# Designing a nanobody against a HalX domain-containing protein

The target is a HalX domain-containing protein from Halobacteria.

Target sequence: MLFDEVTDLIDDHSRDELESQLTELRDEQEELAAGYDVESLDEFREQLAEENFSAAELRERRNVIATWEAINTELGLVKHALQLYDDVVELSSPRTDSHSTLA

Starting nanobody, numbered sequentially like the target: DVQLVESGGGLVQPGGSLRLSCAASGRTFSYFSMGWFRQAPGKAREFVVAITSRGRTNDAVSLEGRFTISRDNAKNTVYLQINSLRPEDTAVYYCASGNWRALLRSSEGELVFYWGQGTLVTVSS

Here is the predicted structure of the unmutated complex.
Amino acid sequence: MLFDEVTDLIDDHSRDELESQLTELRDEQEELAAGYDVESLDEFREQLAEENFSAAELRERRNVIATWEAINTELGLVKHALQLYDDVVELSSPRTDSHSTLA
Amino acid sequence: DVQLVESGGGLVQPGGSLRLSCAASGRTFSYFSMGWFRQAPGKAREFVVAITSRGRTNDAVSLEGRFTISRDNAKNTVYLQINSLRPEDTAVYYCASGNWRALLRSSEGELVFYWGQGTLVTVSS
Repeated sequence: MLFDEVTDLIDDHSRDELESQLTELRDEQEELAAGYDVESLDEFREQLAEENFSAAELRERRNVIATWEAINTELGLVKHALQLYDDVVELSSPRTDSHSTLA
Repeated sequence: DVQLVESGGGLVQPGGSLRLSCAASGRTFSYFSMGWFRQAPGKAREFVVAITSRGRTNDAVSLEGRFTISRDNAKNTVYLQINSLRPEDTAVYYCASGNWRALLRSSEGELVFYWGQGTLVTVSS
């Protein structure tokens, strides 16, 4: 489940590590786009639909799509983990004494 | 298609070290995560270590950091450095290609895109 994956990221990583992963994932996205001379995964899919590729080429390109989708998913998870990370810290902060006593 | 060819396996003594190589073919090597799995006699194939296209790594905790993966994208090659070899490390070692989530979430490699043929490492005195 998405929420479980987000909490696992927060539990397993520091904020700095998550920010580093975010940068790496964005770089991976950009490398894929540049490598295939497209601006997006949607454009990559359109190229695949328009050409007659061999079975081997189709398999390779489907694996690239799966990789791109995994990068996009992980990007979303890391972004949410960073957002949730800050919110949890703020809710637990000493500025909200009543929250400390109610927790 | 990607073809993966492992090399560097052999007979080594306990406490020794060994470096395995995996030569990959194809243009997509630099986009994929790579990993190593192993299969001991009579056991299921198991995850050892993986590396992202950008070089971030994750290894099986039970291996106590003795296994180090690296990659050279210019040479389309992945390496596995194995230190402090023990008899229980005896196995066929497989190079694997996949996406990061598939490598880390597949305990027996069921979501791997491509496999090498394997290279045998035997640890015996």

All structures and binding outcomes here are computed predictions, not laboratory measurements.

## CDR3 and its neighboring loops

What happens when the binder takes S53->M, R105->G and F113->Y together? In the starting design, our reference, S53 grazes the target's E28, R105 forms a salt bridge with its E5, and F113 rests against its N63 and A66.

Predicted binding is greatly reduced, and the variant has no reliable placement on the target. Glycine cannot make the salt bridge, which is one possible cause, but this trial cannot separate the mutations.

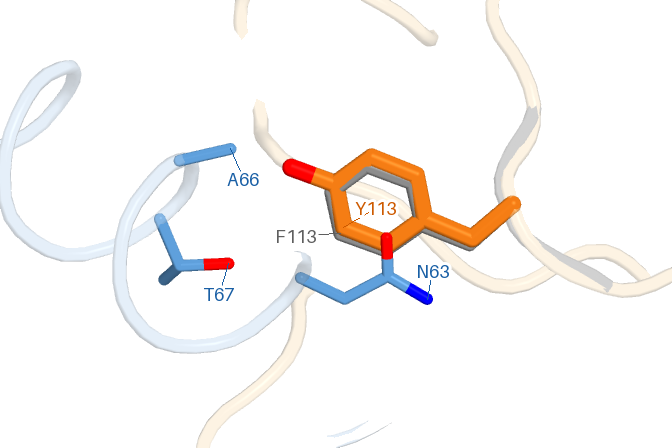
F113->Y near target N63, A66 and T67, overlaid on the earlier pose, with the old side chain gray, the new one orange and target residues blue. Each close-up shows one of several predicted models, with close polar atoms joined by dashes; a bond that most other predictions lack is treated as absent in the text.

How does the binder fare with R105->Y, F113->K and Y114->I, all in CDR3? R105 pairs with target E5, F113 covers target N63 and A66, and Y114 hydrogen-bonds to that same N63.

This variant is predicted to bind far more weakly, with no trustworthy pose. A charge pair, an aromatic surface and a hydrogen-bonding group disappear together, and any of them could matter.

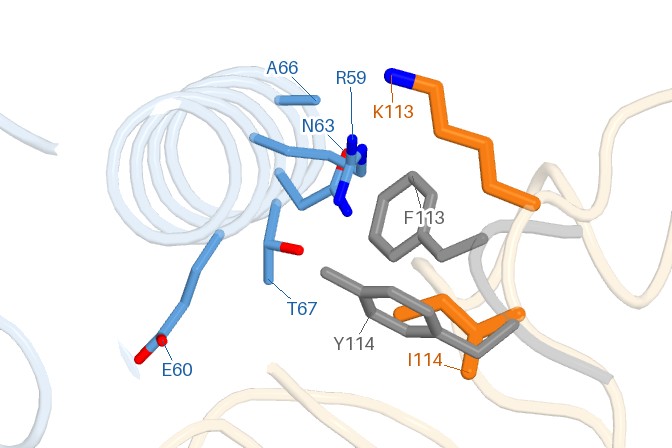
F113->K and Y114->I on the earlier pose, near target R59, E60, N63, A66 and T67.

## CDR1 and the surrounding contacts

Does R27->M make a difference? The binder's R27, in CDR1, has no consistent contact with the target.

Predicted binding is greatly improved, and this variant becomes the reference. M27 only brushes target E60, but other contacts rearrange. The binder's T28 trades packing against E60 for a backbone hydrogen bond to it, F32 gains contact with E60 while leaving target T67, and Y114 gains a hydrogen bond to target R59. The benefit probably comes from the way the loops settle, more than from the methionine's own contact.

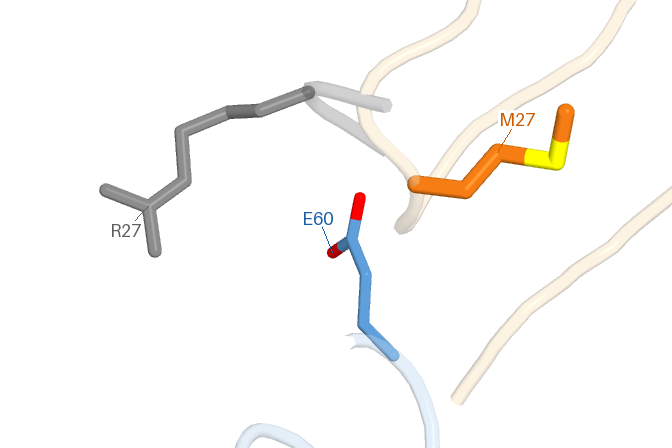
R27->M beside target E60, with the old binder overlaid on the new pose.

What about combining Y31->H, R56->D and Y114->Q? The binder's Y31 lies against target L32 and Y36, R56 touches target Q21 and forms a salt bridge with E24, and Y114 leans on and hydrogen-bonds to target R59.

Predicted binding is reduced, and the binder adopts a different pose. H31 touches target A34 and hydrogen-bonds to its backbone, Q114 touches and hydrogen-bonds to target E60, and D56 has no lasting partner. Aspartate would be expected to repel target E24, although the loss cannot be assigned to one mutation.

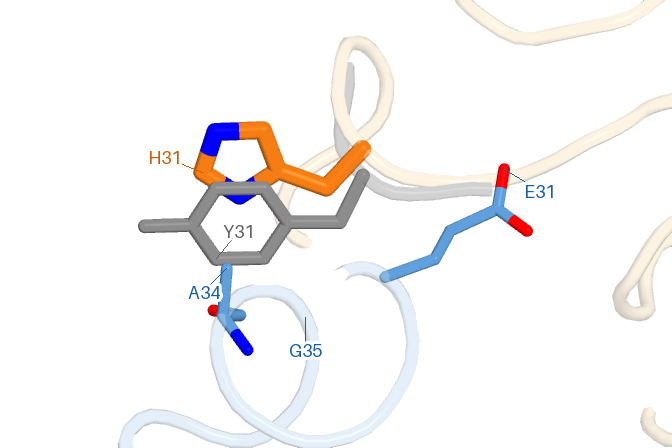
Y31->H near target E31, A34 and G35, with the old binder overlaid on the new pose.

## CDR2, CDR3 and the target's helices

Can glutamine stand in for arginine in R105->Q? The binder's R105 lies against target E5 and forms a salt bridge with it.

The variant is predicted to bind much more weakly and finds no dependable pose. Glutamine is polar but shorter and uncharged. Glycine and tyrosine also remove the charge, so all the results here are consistent with a need for a positive partner for E5.

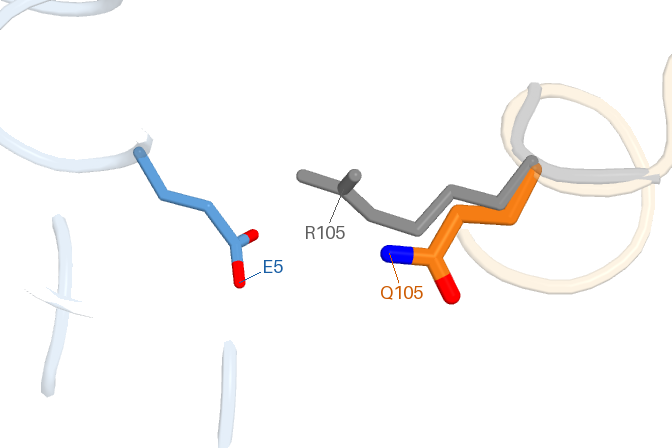
R105->Q beside target E5, overlaid on the earlier pose.

What does S53->Q do to this reference? The binder's small S53, in CDR2, only just reaches target E28.

Predicted binding is sharply reduced, with no reliable pose. The serine's faint contact does little to explain this. Perhaps the loops, as arranged in this reference, do not accommodate the longer side chain.

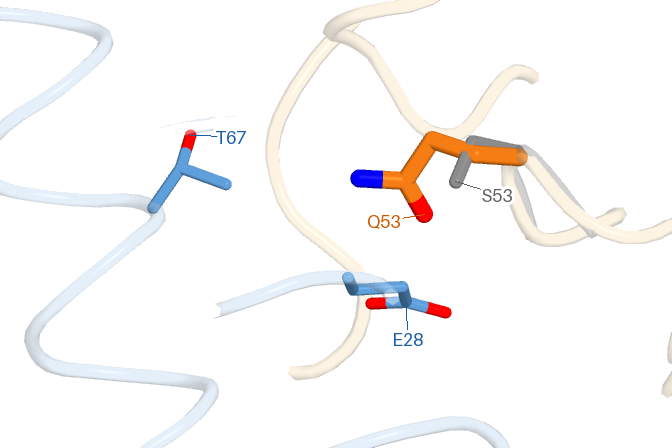
S53->Q near target E28 and T67, overlaid on the earlier pose.

How does N99->V turn out? The binder's N99, in CDR3, sits against target T67 and A70.

Predicted binding is greatly reduced, and the placement becomes uncertain. A hydrophobic residue might seem suited to threonine and alanine, but valine branches close to the backbone and lacks asparagine's amide. Either difference could disturb the loop or its fit.

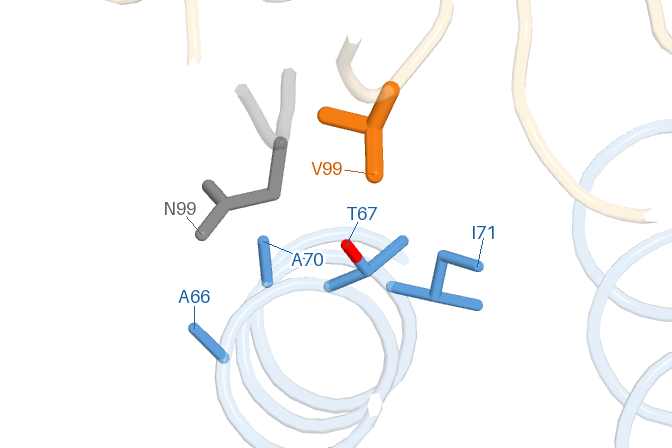
N99->V near target A66, T67, A70 and I71.

Would leucine serve in R54->L? The binder's R54 rests on target E28 and forms a salt bridge with target E31.

This variant is predicted to bind far more weakly, with no convincing pose. The target is rich in carboxylates here, and leucine probably lacks both the reach and the charge to complement them.

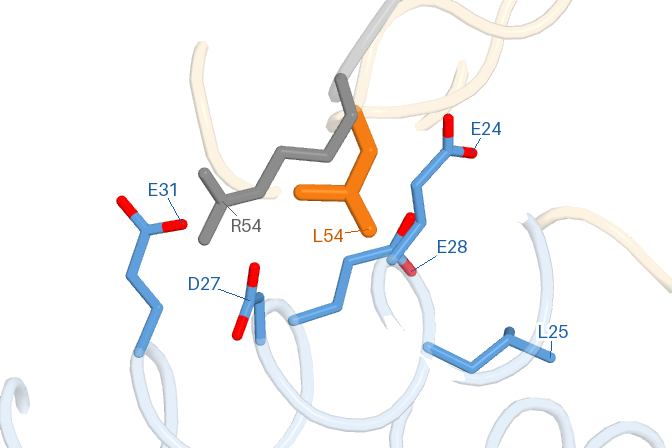
R54->L on the earlier pose, near target E24, L25, D27, E28 and E31.

What comes of a larger ring, Y114->W? The binder's Y114 lies along target R59 and hydrogen-bonds to it.

Predicted binding is reduced. W114 rests against target E60 and N63 instead, and the bond to R59 is gone. The added ring surface apparently does not make up for the tyrosine hydroxyl.

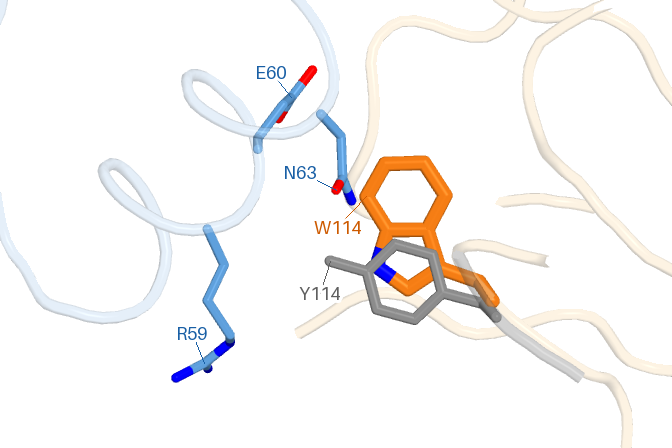
Y114->W near target R59, E60 and N63.

## Loop positions beside the interface

What is the effect of S33->A, E110->G and L111->D together? None of these binder residues, S33 in CDR1 and the others in CDR3, keeps a regular contact with the target.

Predicted binding is improved, and all three mutations enter the reference alongside M27. The new residues make no regular contact either, so contacts do not explain the gain. A change in loop shape or flexibility is plausible, but no single mutation can be credited.

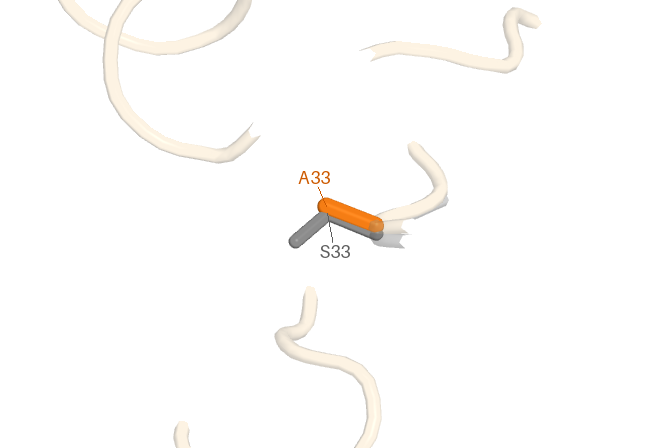
S33->A, with no target residue close enough to be drawn.

## The acidic patch and the helix around T67

What does S53->Q do in this new reference? As before, the binder's S53 makes only glancing contact with target E28.

This time the variant is predicted to bind more tightly, and it becomes the reference. Q53 settles against E28, and the binder's R54 gains contact with target E24. The longer polar side chain seems to fill space next to the acidic helix. The two glutamine variants differ only by A33, G110 and D111, which suggests that one or more of these lets it fit. A mutation's value can depend on the sequence around it.

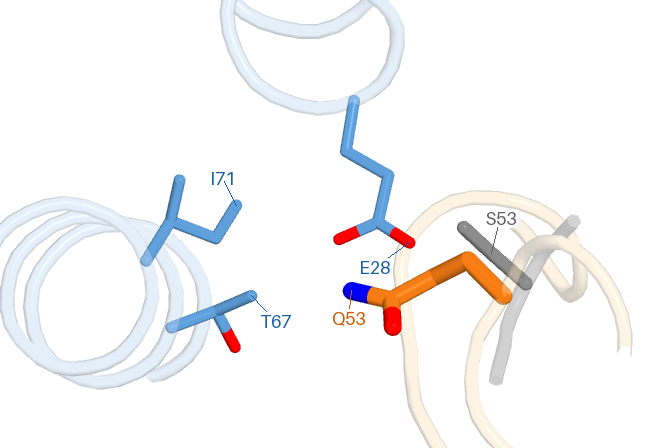
S53->Q near target E28, T67 and I71.

How does the binder respond to R56->I? Its R56 touches target Q21 and forms a salt bridge with target E24.

Predicted binding is greatly reduced, and no pose is dependable. Isoleucine offers E24 no opposite charge. Together with the earlier variant containing D56, this suggests that the position calls for a long, positive side chain.

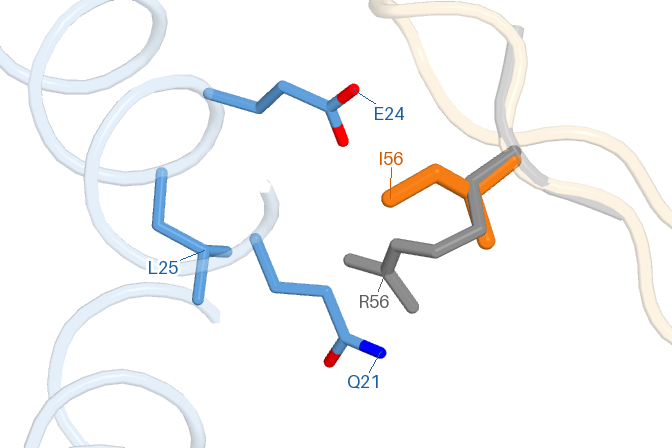
R56->I near target Q21, E24 and L25, overlaid on the earlier pose.

And what of the same substitution in CDR3, R101->I? The binder's R101 forms salt bridges with target E5 and E74 while lying across A70 and T73.

The variant is predicted to bind much more weakly and cannot be placed reliably. Arginine probably does double duty, covering the helix with its stem and linking acidic residues with its tip. Isoleucine could imitate only the stem.

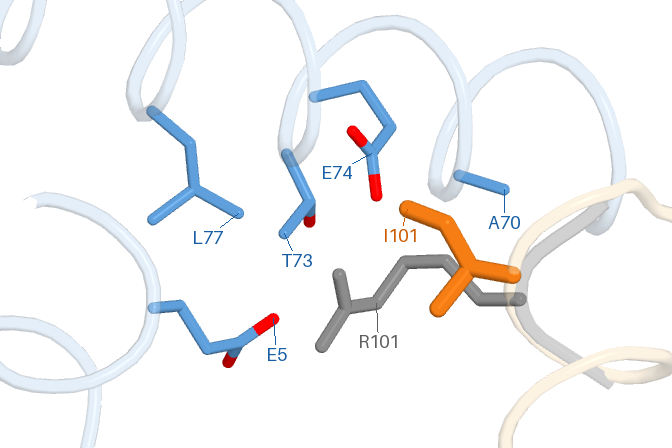
R101->I on the earlier pose, near target E5, A70, T73, E74 and L77.

What happens with an aromatic ring, N99->Y? The binder's N99 still nestles against target T67 and A70.

Predicted binding is sharply reduced, without a credible pose. Tyrosine may be too bulky so close to the helix. Since the much smaller valine also fared badly, asparagine's shape or amide probably matters as well as its size.

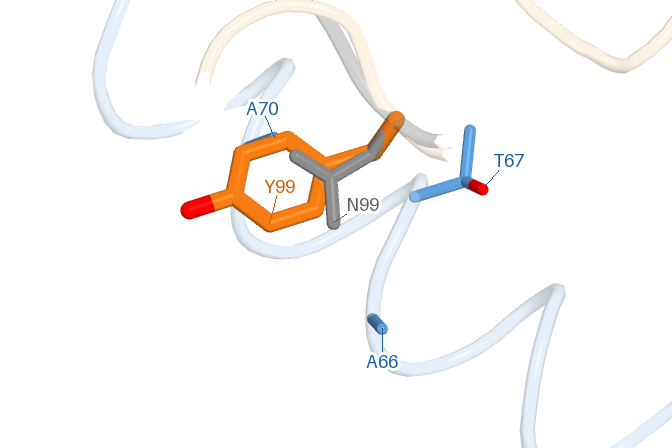
N99->Y near target A66, T67 and A70, overlaid on the earlier pose.

How does a positive charge play out in Q53->R? The binder's Q53 rests against target E28.

Predicted binding is greatly reduced, even though R53 keeps that contact and adds a salt bridge with target E31. The binder's S30 loses its hydrogen bond to E31, its Y31 loses contact with E31, and its F32 leaves target T67. Arginine appears to compete with CDR1 for the same glutamate, so the new salt bridge may cost more than it brings.

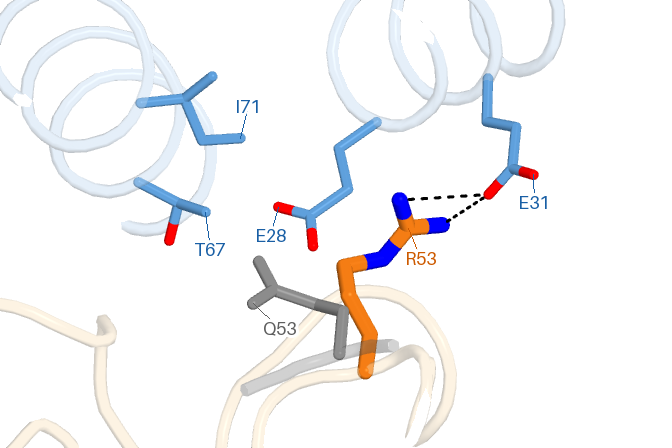
Q53->R near target E28, E31, T67 and I71.

What does N99->V give now that the reference carries A33, Q53, G110 and D111? The binder's N99 has the same partners, target T67 and A70.

Once again the variant is predicted to bind far more weakly, with an uncertain pose. Valine fares badly in both backgrounds, which strengthens the inference that this spot prefers asparagine's shape or polarity.

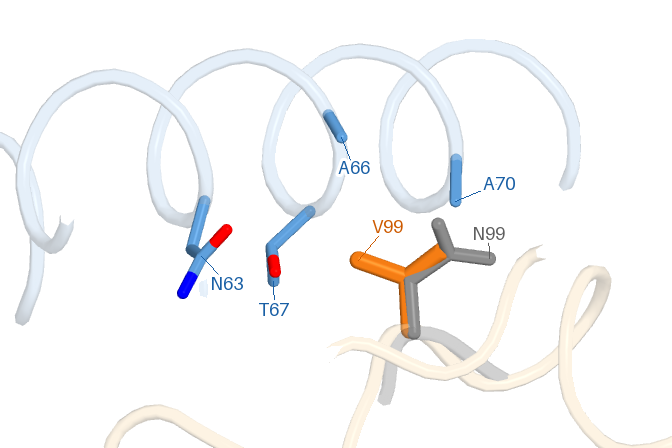
N99->V near target N63, A66, T67 and A70, overlaid on the earlier pose.

## The aromatic contacts

What follows from F32->W? The binder's F32 sits among target E60, N63, V64 and T67.

Predicted binding is greatly reduced, and no reliable pose emerges. These target residues span successive helical turns, and the space between them probably fits a single ring better than tryptophan's fused pair.

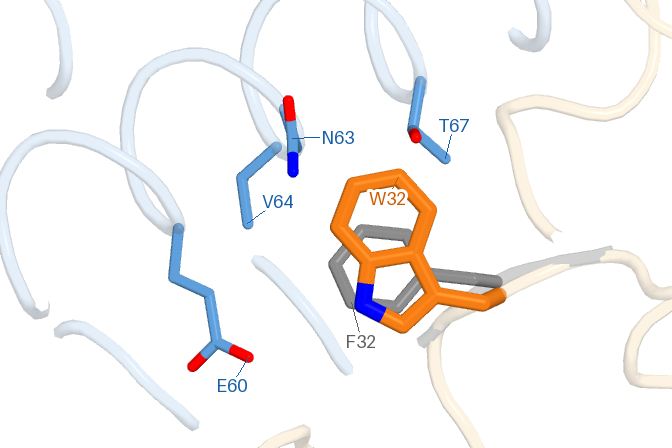
F32->W on the earlier pose, near target E60, N63, V64 and T67.

How does trading a ring for a charge, F113->E, work out? The binder's F113 covers target N63 and A66.

The variant is predicted to bind much more weakly, and the pose shifts. E113 forms a salt bridge with target R59 and a hydrogen bond to N63. In CDR1, S30 exchanges its hydrogen bond to target E31 for a backbone bond to Y36, while Y31 leaves target E31 and L32 for E60 and R61. The new polar contacts apparently cannot compensate for the missing ring and the displaced loop.

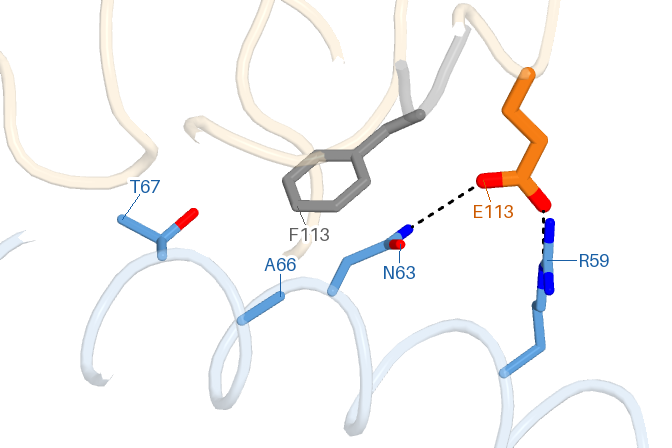
F113->E near target R59, N63, A66 and T67.

What results from M27->R, Y31->F and Q53->G together? The binder's M27 brushes target E60, Y31 lies against target E31, L32 and Y36, and Q53 rests on target E28.

Predicted binding is greatly reduced, with no trustworthy pose. The variant undoes the helpful methionine, removes the glutamine side chain and drops a hydroxyl. The first two could account for the loss, so the effect of Y31->F alone remains unknown.

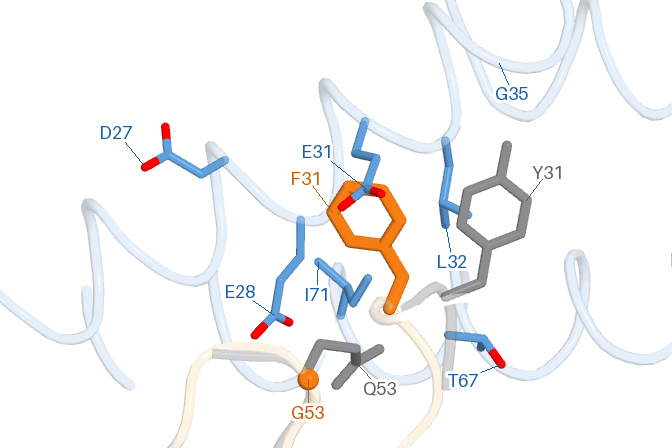
Y31->F and Q53->G on the earlier pose, near target D27, E28, E31, L32, G35, T67 and I71.

## What this target wants from a binder

The best design carries R27->M, S33->A, S53->Q, E110->G and L111->D. Its predicted binding is greatly improved over the start, and its interface is modelled with confidence.

Final sequence: DVQLVESGGGLVQPGGSLRLSCAASGMTFSYFAMGWFRQAPGKAREFVVAITQRGRTNDAVSLEGRFTISRDNAKNTVYLQINSLRPEDTAVYYCASGNWRALLRSSEGGDVFYWGQGTLVTVSS

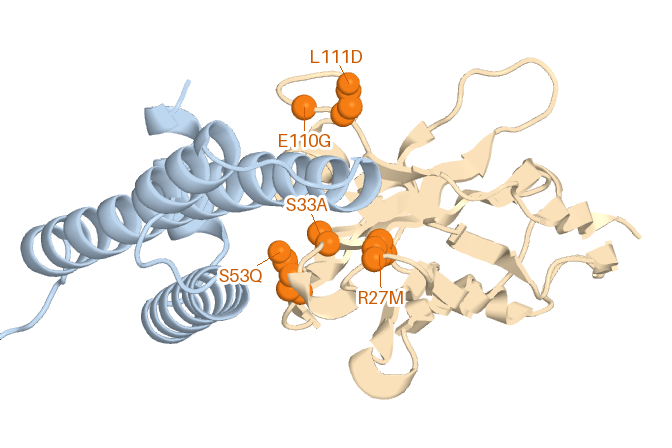
The whole final complex, with the target pale blue, the binder pale orange and side chains that differ from the start as orange spheres.

The predictions favor long, positive side chains facing the target's acidic patches: binder R54 along E24, D27 and E28, R56 paired with E24, and R101 paired with E5 and E74. R105 also looks worth keeping, although its earlier bridge to E5 is not among the final contacts.

They favor aromatic rings of the right size on the helices. Binder F32 fits among target E60, N63, V64 and T67, F113 covers N63 and A66, and Y114 hydrogen-bonds to R59 and N63. Binder Y31 lies against target E31, L32 and Y36, though it is never changed alone.

Neutral polar residues complete the fit: binder N99 against target T67 and A70, and Q53 against E28, the latter favored only in the background of A33, G110 and D111. Methionine at binder position 27 appears to help CDR1 settle, with T28 hydrogen-bonded to target E60.

The predictions argue against replacing the interface arginines with uncharged residues, enlarging F32 or Y114 to tryptophan, putting valine or tyrosine at position 99, and adding salt bridges at 53 or 113 that come at the expense of CDR1's contacts.